The surface this antibody Fv covers on its target, 3'-phosphatase 5'-polynucleotide kinase, is built mostly of helices, with a short connecting loop that exposes its backbone. It mixes nonpolar patches with charged side chains, many of them lysines and arginines.

Target sequence: MSSFTRRLPPRLHQVSRDKEHSGGRVNYYLAKVEHPRREDQPPYQAECEDIISALGMTFDEGCAFKAIWRSASARTFGGGKAGHDPVYDAQKVQHYGRQMEHVARHKVLSPLEKACTLGTGE

Starting binder: VH: QVQLVQSGAEVKKPGASVKVSCKASGYIFTNQKIHWVRQAPGQGLEWMGWIDPNLDETNYAQKVQGRVTMTADTSTSTAYMDLRSLRSDDTAVYYCARDFGIIHAAVWGQGTTVTVSS VL: DIVMTQTPLSLSVTPGQPASISCKSSQSLEDFFGDSQLYWYLQKPGQPPQLLIYEADDLKSGVPDRFSGSGSGTDFTLKISRVEAEDVGIYYCMQVFSSQFTFGQGTKVEIK

The predicted pose of the binder on its target:
């Protein structure tokens, strides 16, 4: 396993992120789904944390997903969160993607998981 | 519903060993690390280490290094903490706790009381 | 090991009044990405600890918004805007910056 600690540029905007009270549902982590693909599903509010939980994401998956979610939300809805740099979100995705690759190469597989991997012809 | 159910209370003498189990349900066991944390009577929390069931890797707190072994049985979704060469100051409630996505030690078991006395 | 120091160690609060708990680390908890790796837990009487806040200021889903976290680097604060009876217990900060996770000594919060 080789998780290199990469030097991160100084965060010039971190002080501006000083928030006293944000719920677990911060603005960047909500997305209104206006046109769900299921024909009987009305529009709904999606929360990033709910998706992470529903899929049982690993730590690395969740961190990459949160970074993608936050970056896309800021671009689409404007403004961005004070103190967030899109470069840092991209670097997070790269870092956790490498961790996911490492895990995939060295994962301890159950017999069922091994059988599924061999049988799917990926 | 996600649960961590631990084995029952233990009474041990100094010099013995104890093995506490932590049975997980309601999630994919290999997706999340399991931590062990103990709390002596009237004292604060002390982190003892974690095991990654996916990679079969461990990281132990320096204070218990050499006396602890953490293992995981993926076929039964059960984590174990084996503490050897027990001393009276190992008397504590032992908790297992699992990660929850991007959050370390987010979901906790009920605790297992281990008493070490002559 | 990173030493975590909480103040005060004990706090008695009139219901409905604010409370503030300080947690100081012996070195910076800011990770490679600029996030502070500081968690807050509450242990209610007779219960296991429960997570309140992760990464210094991110409130766990389901935790009431009267709880908030702030700080960066080495100095962190947990605030309760209006203390309720269900908030009694022992509050712990924990650092997850290093490979050796450590807790603060705890702050007991009581209603007077």
């Amino acid at each position: 396993m080789s998780s290199f600690t990469r030097r991160l540029p100084p965060r010039l905007h971190q002080v501006s992120r000083d928030k006293e009270h944000s719920g677990g549902r911060v603005n960047y982590y909500l997305a209104k789904v206006e046109h769900p693909r299921r024909e009987d599903q009305p529009p709904y509010q999606a929360e990033c944390e709910d998706i992470i939980s529903a899929l049982g994401m690993t730590f690395d998956e969740g961190c990459a997903f949160k970074a993608i979610w936050r970056s896309a939300s800021a671009r689409t809805f404007g403004g961005g969160k004070a103190g967030h740099d899109p470069v840092y979100d991209a670097q997070k995705v790269q870092h956790y993607g490498r961790q996911m690759e490492h895990v995939a190469r060295h994962k301890v597989l159950s017999p069922l998981e091994k059988a599924c991997t061999l049988g799917t012809g990926e | 519903q996600v649960q961590l159910v631990q084995s029952g209370a233990e009474v041990k003498k100094p010099g013995a060993s104890v093995k506490v189990s932590c049975k997980a349900s309601g999630y994919i066991f290999t997706n999340q690390k399991i931590h062990w944390v103990r709390q002596a009577p009237g004292q604060g929390l002390e982190w003892m280490g974690w095991i990654d069931p996916n990679l079969d890797e461990t990281n132990y707190a320096q204070k218990v290094q050499g006396r602890v072994t953490m293992t995981a049985d993926t076929s039964t979704s059960t984590a174990y903490m084996d503490l050897r060469s027990l001393r009276s100051d190992d008397t504590a409630v032992y908790y297992c706790a699992r990660d929850f996505g991007i959050i370390h030690a987010a979901v906790w078991g009920q605790g297992t009381t281990v008493t070490v006395s002559s | 090991d990173i030493v975590m120091t909480q103040t005060p160690l004990s706090l008695s609060v009139t219901p409905g009044q604010p409370a503030s708990i300080s947690c100081k680390s012996s070195q910076s908890l800011e990770d490679f990405f600029g996030d502070s790796q500081l968690y807050w837990y509450l242990q209610k009487p007779g219960q296991p600890p429960q997570l309140l806040i992760y990464e210094a200021d991110d409130l766990k889903s389901g935790v009431p918004d009267r709880f908030s976290g702030s700080g960066s680097g080495t100095d962190f604060t947990l605030k309760i805007s209006r203390v309720e009876a269900e908030d009694v217990g022992i509050y712990y900060c924990m650092q997850v910056f290093s490979s050796q996770f450590t807790f603060g000594q705890g702050t007991k919060v009581e209603i007077k």

Every structure and every change in binding described here is a computational prediction, and none is an experimental observation. Binder residues carry H: or L: for the heavy or light chain, and target residues have no prefix. Numbering is sequential along each chain and follows no antibody scheme.

The starting design is our first running best. Its heavy chain lies over the loop from Gly56 to Thr58 and the helices on either side, while its light chain sets acidic residues against Arg17, Lys66 and Lys92.

## A ring in CDR-H1

H:Gln32 hydrogen bonds to the backbone of Met57. What is your call on H:Q32Y: keep, cut, or indifferent?

Indifferent; predicted binding is about flat, so the glutamine stays. The tyrosine makes a hydrogen bond to the same backbone and also rests against Met57 and Thr58. Either side chain apparently satisfies this loop, and covering more of it adds little.

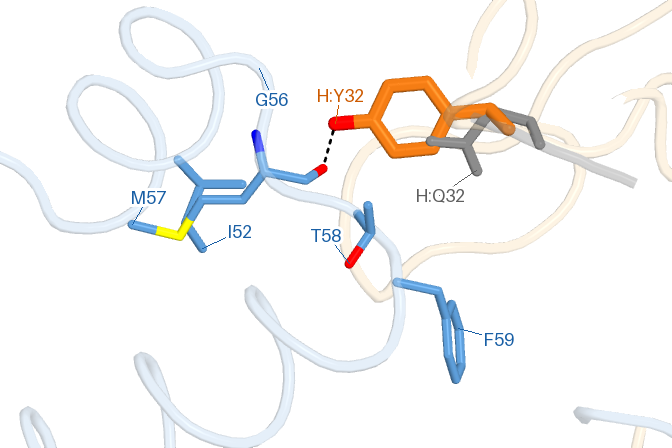
H:Q32Y beside Gly56, Met57 and Thr58, with the old side chain in gray, the new one in orange and target residues in blue. The close-ups each come from a single predicted structure, whose polar contacts are dashed; the text counts only contacts that most of the models share.

## A shorter side chain in CDR-H3

H:Ile102 presses on a helix at Gly62, Cys63 and Lys66. Is there any binding penalty from H:I102A?

None; the model predicts a large bonus, and this variant becomes the running best. Alanine gives up Lys66 but still meets Gly62 and Cys63. Elsewhere, H:Phe100 reaches Glu49, and salt bridges form from L:Glu55 to Lys92 and from L:Asp58 to Lys81. Glycine leaves a helix face open to close approach, so a methyl group may fit where a branched side chain holds the partners apart.

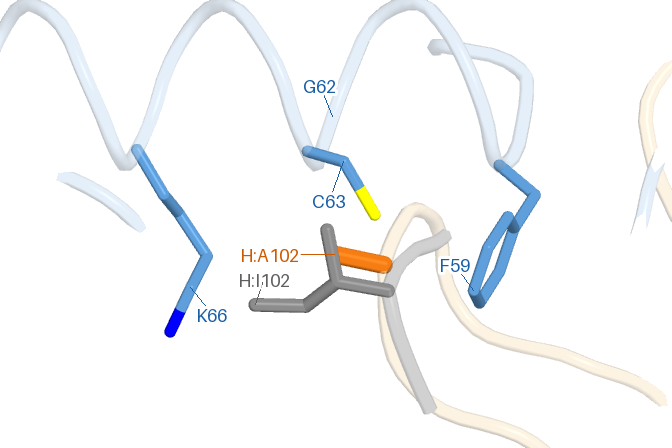
H:I102A with Phe59, Gly62, Cys63 and Lys66.

## Moving a charge in the light chain

L:Phe32 in CDR-L1 lies against Leu8, and L:Asp57 in CDR-L2 forms a salt bridge with Lys81. Does the L:F32E/L:D57T variant bind the target more tightly than the running best does?

Yes, more tightly in the prediction, and both swaps carry forward. The glutamate only grazes Arg7 and Tyr88, while the threonine sits against Gly23. These modest contacts do not readily explain the gain, and we cannot credit either swap alone.

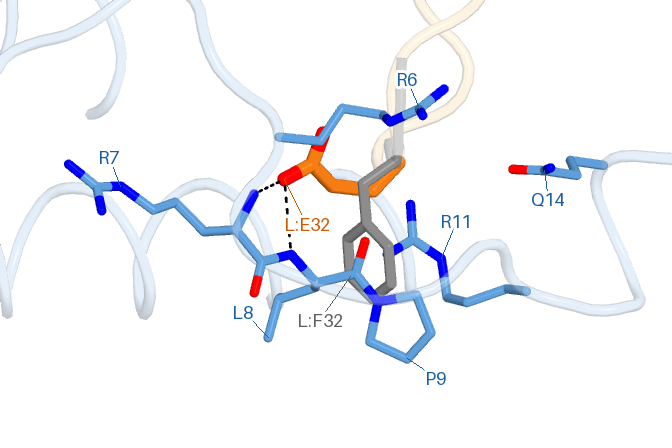
L:F32E near Arg6, Arg7, Leu8 and Arg11, with the old binder laid onto the new pose.

## More bulk at light 57

The new L:Thr57 touches Gly23. Say we engineer L:T57F into the binder: gain, loss, or no real change in binding?

No real change is predicted, and threonine remains. The ring finds His21, but L:Glu55 and L:Asp58 lose their salt bridges to Lys81. The new packing may roughly pay for the lost charge pairing.

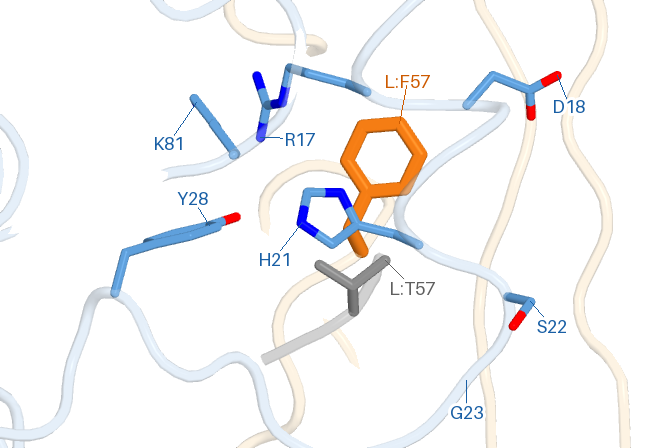
L:T57F with His21, Gly23 and Lys81.

## A swap in each chain

H:Glu57 in CDR-H2 has no lasting contact with the target, and L:Leu59 in CDR-L2 just brushes Glu49. Would H:E57S/L:L59Y be a step backward for this binder?

No, in the model it is more like standing still, and neither swap is retained. The serine is no more engaged than the glutamate. The tyrosine leans on Arg25, which also hydrogen bonds to the backbone of L:Val63 and L:Pro64, and L:Tyr54 meets Lys66. However, the bridges from L:Glu55 and L:Asp58 to Lys81 break, so this looks like another even trade.

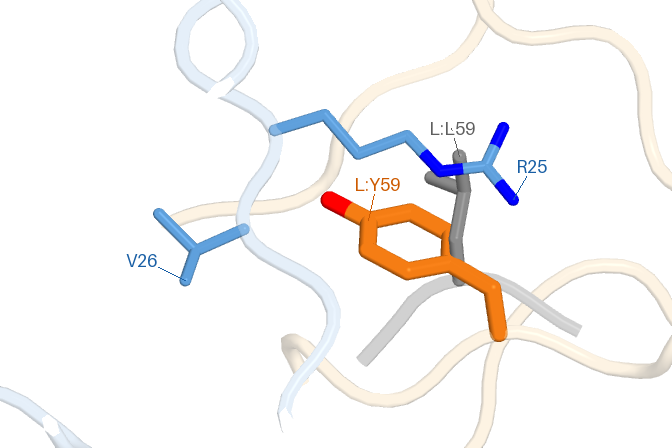
L:L59Y beside Arg25 and Val26.

## A positive charge in CDR-L3

L:Ser99 has no regular partner on the target. Should L:S99R be considered a gain-of-binding variant?

No, the computed effect is about neutral, and serine stays. Despite its reach, arginine finds no stable partner either, which suggests that this position lies outside the working interface.

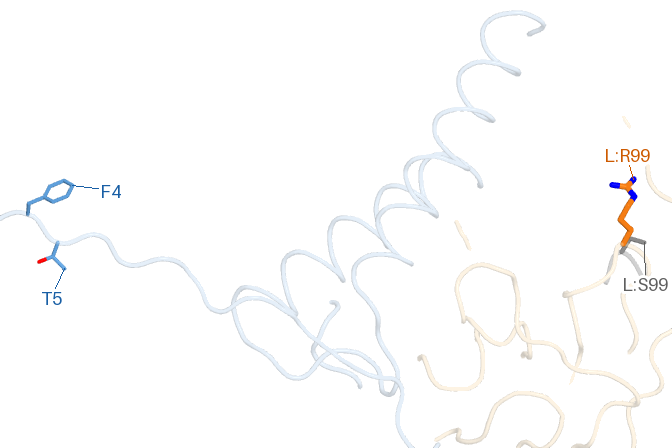
L:S99R with Phe4 and Thr5.

## From ring to branch in CDR-L1

L:Phe33 lies along a helix, against Gln91, Lys92 and His95. Make the call on L:F33I: keep, cut, or indifferent?

Cut; predicted binding worsens sharply. Isoleucine touches Tyr88 and Lys92 but no longer Gln91 or His95, and the bridge from L:Glu55 to Lys92 disappears. Both side chains are hydrophobic, so shape is the likely issue: a broad, flat ring can span a stretch of helix that a shorter branch cannot.

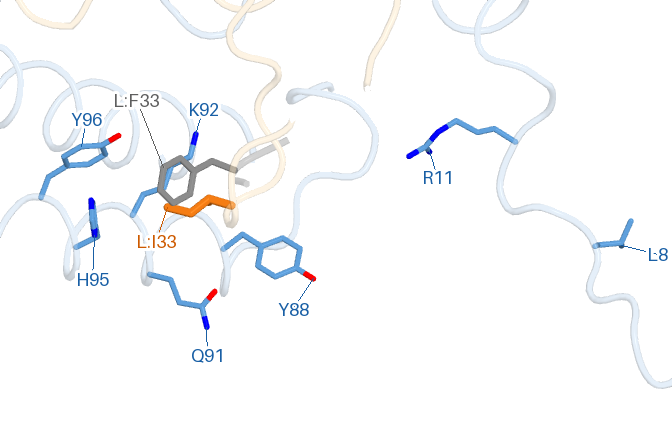
L:F33I with Tyr88, Gln91, Lys92 and His95.

## An isomer at heavy 103

H:Ile103 in CDR-H3 makes only glancing contact with Glu49 and Phe59. Does H:I103L carry any binding penalty?

None to speak of in the prediction, and no bonus either, so isoleucine stays. Leucine skims the same residues, while L:Tyr54 picks up contact with Lys66. Moving a branch point probably matters little in a side chain so lightly engaged.

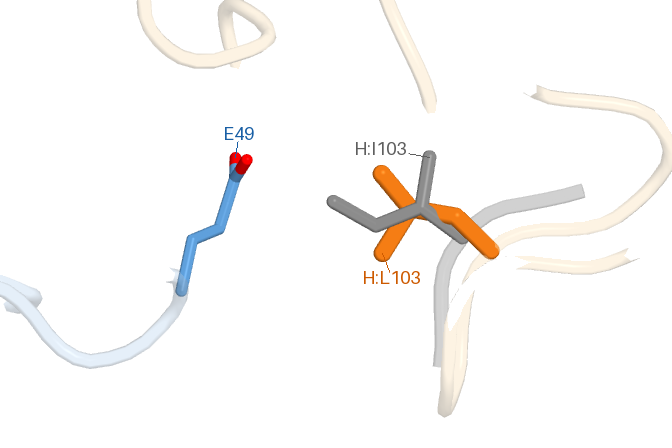
H:I103L near Glu49.

## Removing a charge in CDR-L2

L:Asp58 forms a salt bridge with Lys81, on a target loop. Does the L:D58L variant hold the target more tightly than the running best?

Yes, it is predicted to bind more tightly, and it becomes the running best. The binder shifts, and the leucine settles against Tyr29. Lys81 loses its bridge to L:Glu55 as well but gains a hydrogen bond to the backbone of L:Gly34, while L:Ser61 bonds to Glu49. Exposed salt bridges compete with water, so nonpolar contact with a tyrosine ring, together with the new hydrogen bonds, may be worth more.

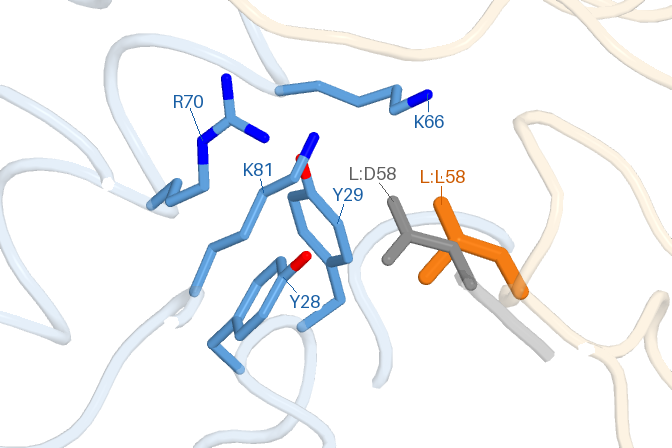
L:D58L with Tyr29, Lys66, Arg70 and Lys81.

## The rings of CDR-H3

H:Phe100 rests on a helix at Glu49 and Ser53, and H:His104 lies against Phe59. Suppose we build H:F100Q/H:H104P: gain, loss, or no real change?

A large predicted loss, and the running best stands. The binder moves, the glutamine touches Ile52, and the proline makes no lasting contact. H:Ile103 now presses on Glu49, but L:Ser61 loses its hydrogen bond there. Lost ring packing could be responsible, as could proline's constraint on the loop backbone; this pair cannot separate them.

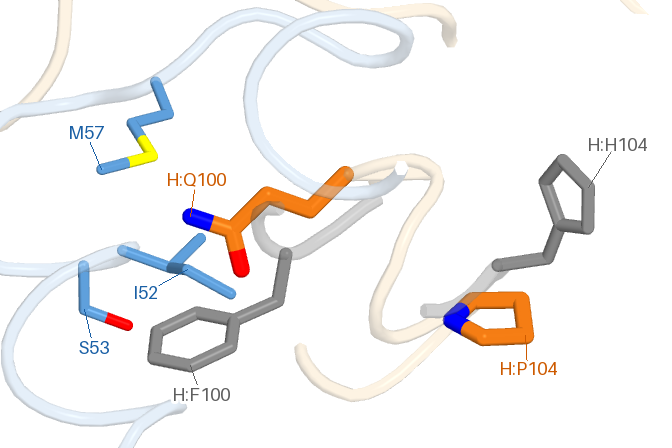
H:F100Q/H:H104P with Ile52, Ser53 and Met57, the old binder laid onto the new pose.

## Tyrosines for light-chain acids

L:Asp35 in CDR-L1 forms salt bridges with Arg70, Lys81 and Lys92, and L:Glu55 in CDR-L2 pairs with Lys66. Would L:D35Y/L:E55Y be a step backward?

Yes, predicted binding is far worse, and both acids stay. The model cannot place this variant reliably, so there are no new contacts to interpret. Bulky, neutral rings plausibly leave the basic patch without countercharges and may crowd it too, though each swap's share is unknown.

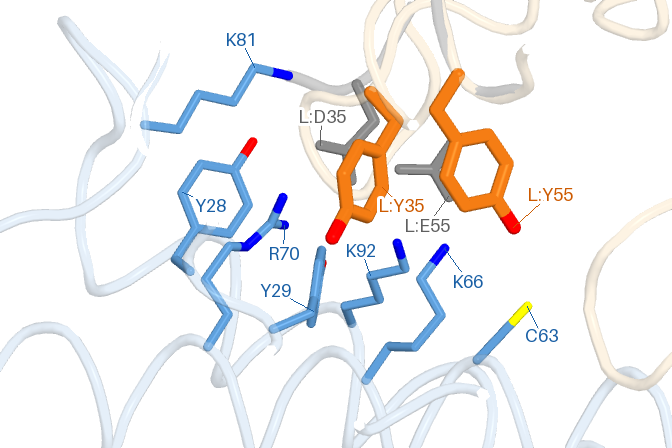
L:D35Y/L:E55Y laid onto the earlier design's pose, with Lys66, Arg70, Lys81 and Lys92.

## From amide to ring at heavy 31

H:Asn31 in CDR-H1 hydrogen bonds to the backbone of Gly56 and touches Thr58. Should we count H:N31F as a gain-of-binding variant?

No, it loses binding in the model and is set aside. Phenylalanine still meets Thr58, but its side chain cannot make the bond to Gly56. Farther away, L:Asp65 gains a salt bridge to Arg25 and L:Ser61 loses its bond to Glu49. The exposed loop backbone seems to prefer a polar partner.

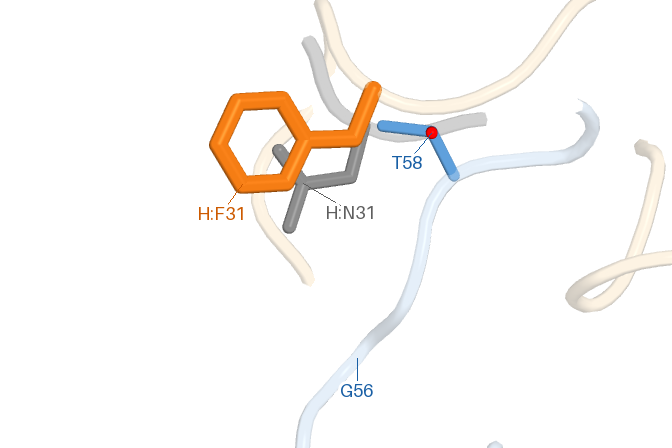
H:N31F beside Gly56 and Thr58.

## Neighbors in CDR-H3

H:Ala102 sits against Gly62 and Cys63, while H:Ile103 skims Glu49 and Phe59. Your call on H:A102F/H:I103L: keep, cut, or indifferent?

Cut; computed binding falls steeply. Phenylalanine reaches Ile52 and Lys66 as well as Gly62 and Cys63, yet L:Tyr54 and L:Ser61 lose their hydrogen bonds to Glu49. Since H:I103L alone is about neutral on an earlier running best, suspicion falls on the ring. As with isoleucine at this position, extra bulk may buy local contact at the expense of fit elsewhere.

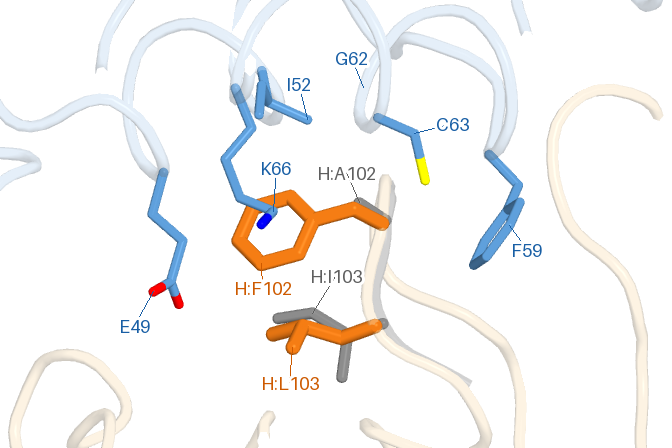
H:A102F/H:I103L with Glu49, Ile52, Gly62, Cys63 and Lys66.

## Arginine at heavy 100

H:Phe100 lies against Ser53 and the acidic Glu49. Is there any binding penalty from H:F100R?

Yes, a heavy predicted penalty, so phenylalanine stays. Arginine does form a salt bridge with Glu49, and the backbones of H:Asn31 and Phe59 gain a hydrogen bond. But the binder shifts, H:Ala102 leaves Cys63, and Glu49 loses its bonds to L:Tyr54 and the backbone of L:Ser61. The arginine may be competing for a glutamate that the light chain already serves well.

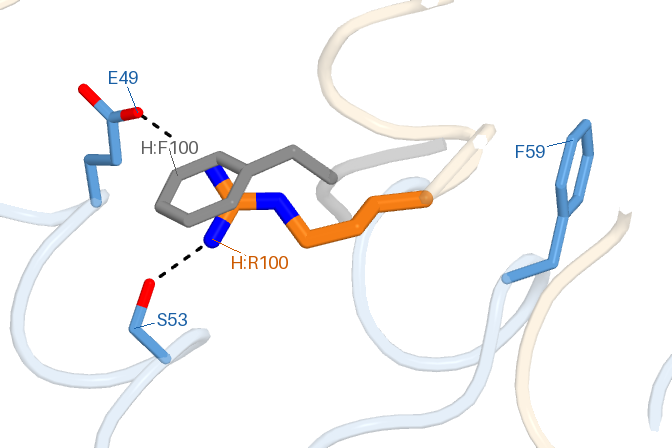
H:F100R with Glu49, Ser53 and Phe59, the old binder laid onto the new pose.

## A side chain at light 34

L:Gly34 in CDR-L1 hydrogen bonds to Lys81 through its backbone. Does the L:G34M variant bind more tightly than the running best?

No, about as tightly by prediction, and glycine stays. Methionine preserves the backbone bond and adds contact with Tyr88. There seems to be room for a side chain, though ordering such a flexible one may cost what the contact earns.

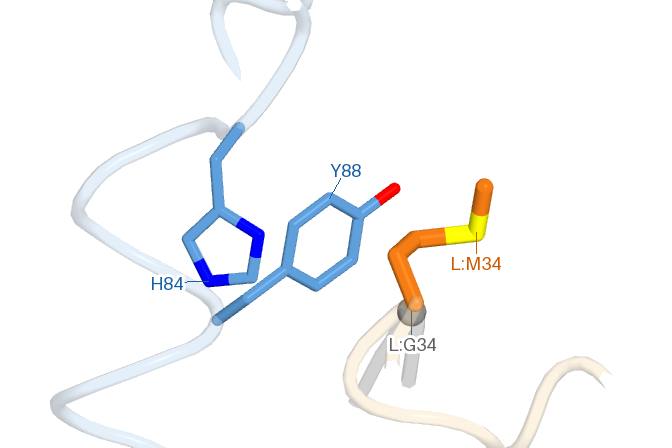
L:G34M near His84 and Tyr88.

## What this surface asks of a binder

The best design overall carries H:I102A/L:F32E/L:D57T/L:D58L. It is predicted to bind far better than the start, with a confidently modeled interface.

Its sequence: VH: QVQLVQSGAEVKKPGASVKVSCKASGYIFTNQKIHWVRQAPGQGLEWMGWIDPNLDETNYAQKVQGRVTMTADTSTSTAYMDLRSLRSDDTAVYYCARDFGAIHAAVWGQGTTVTVSS VL: DIVMTQTPLSLSVTPGQPASISCKSSQSLEDEFGDSQLYWYLQKPGQPPQLLIYEATLLKSGVPDRFSGSGSGTDFTLKISRVEAEDVGIYYCMQVFSSQFTFGQGTKVEIK

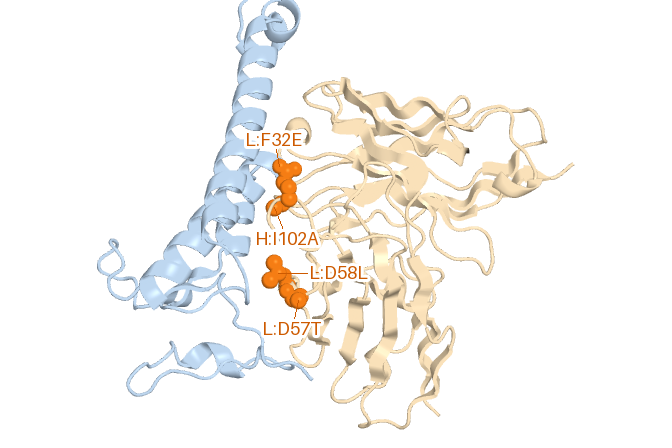
The whole final complex, with the target in pale blue, the binder in pale orange and the side chains that differ from the start as orange spheres.

In the heavy chain, the predictions favor a small side chain at H:102 against Gly62 and Cys63, and an aromatic ring at H:100 over Glu49 and Ser53. They favor side chains at H:31 and H:32 that can hydrogen bond to the loop backbone. H:His104 on Phe59 and H:Leu55 on Val103 and His106 complete this side, though no variant isolates their worth.

In the light chain, they favor a flat ring at L:33 along Gln91, Lys92 and His95, and a nonpolar side chain at L:58 against Tyr29. Acids at L:35 and L:55, facing the basic patch, are supported as a pair, as are L:Glu32 and L:Thr57. Around Glu49, L:Tyr54 and L:Ser61 supply hydrogen bonds and L:Lys60 a salt bridge.

The predictions argue against bulk at H:102, against giving up the rings at H:100 and L:33 or the polar group at H:31, and against replacing L:Asp35 and L:Glu55 together. They favor judging each new contact by what it does to the rest of the interface, especially the bonds around Glu49.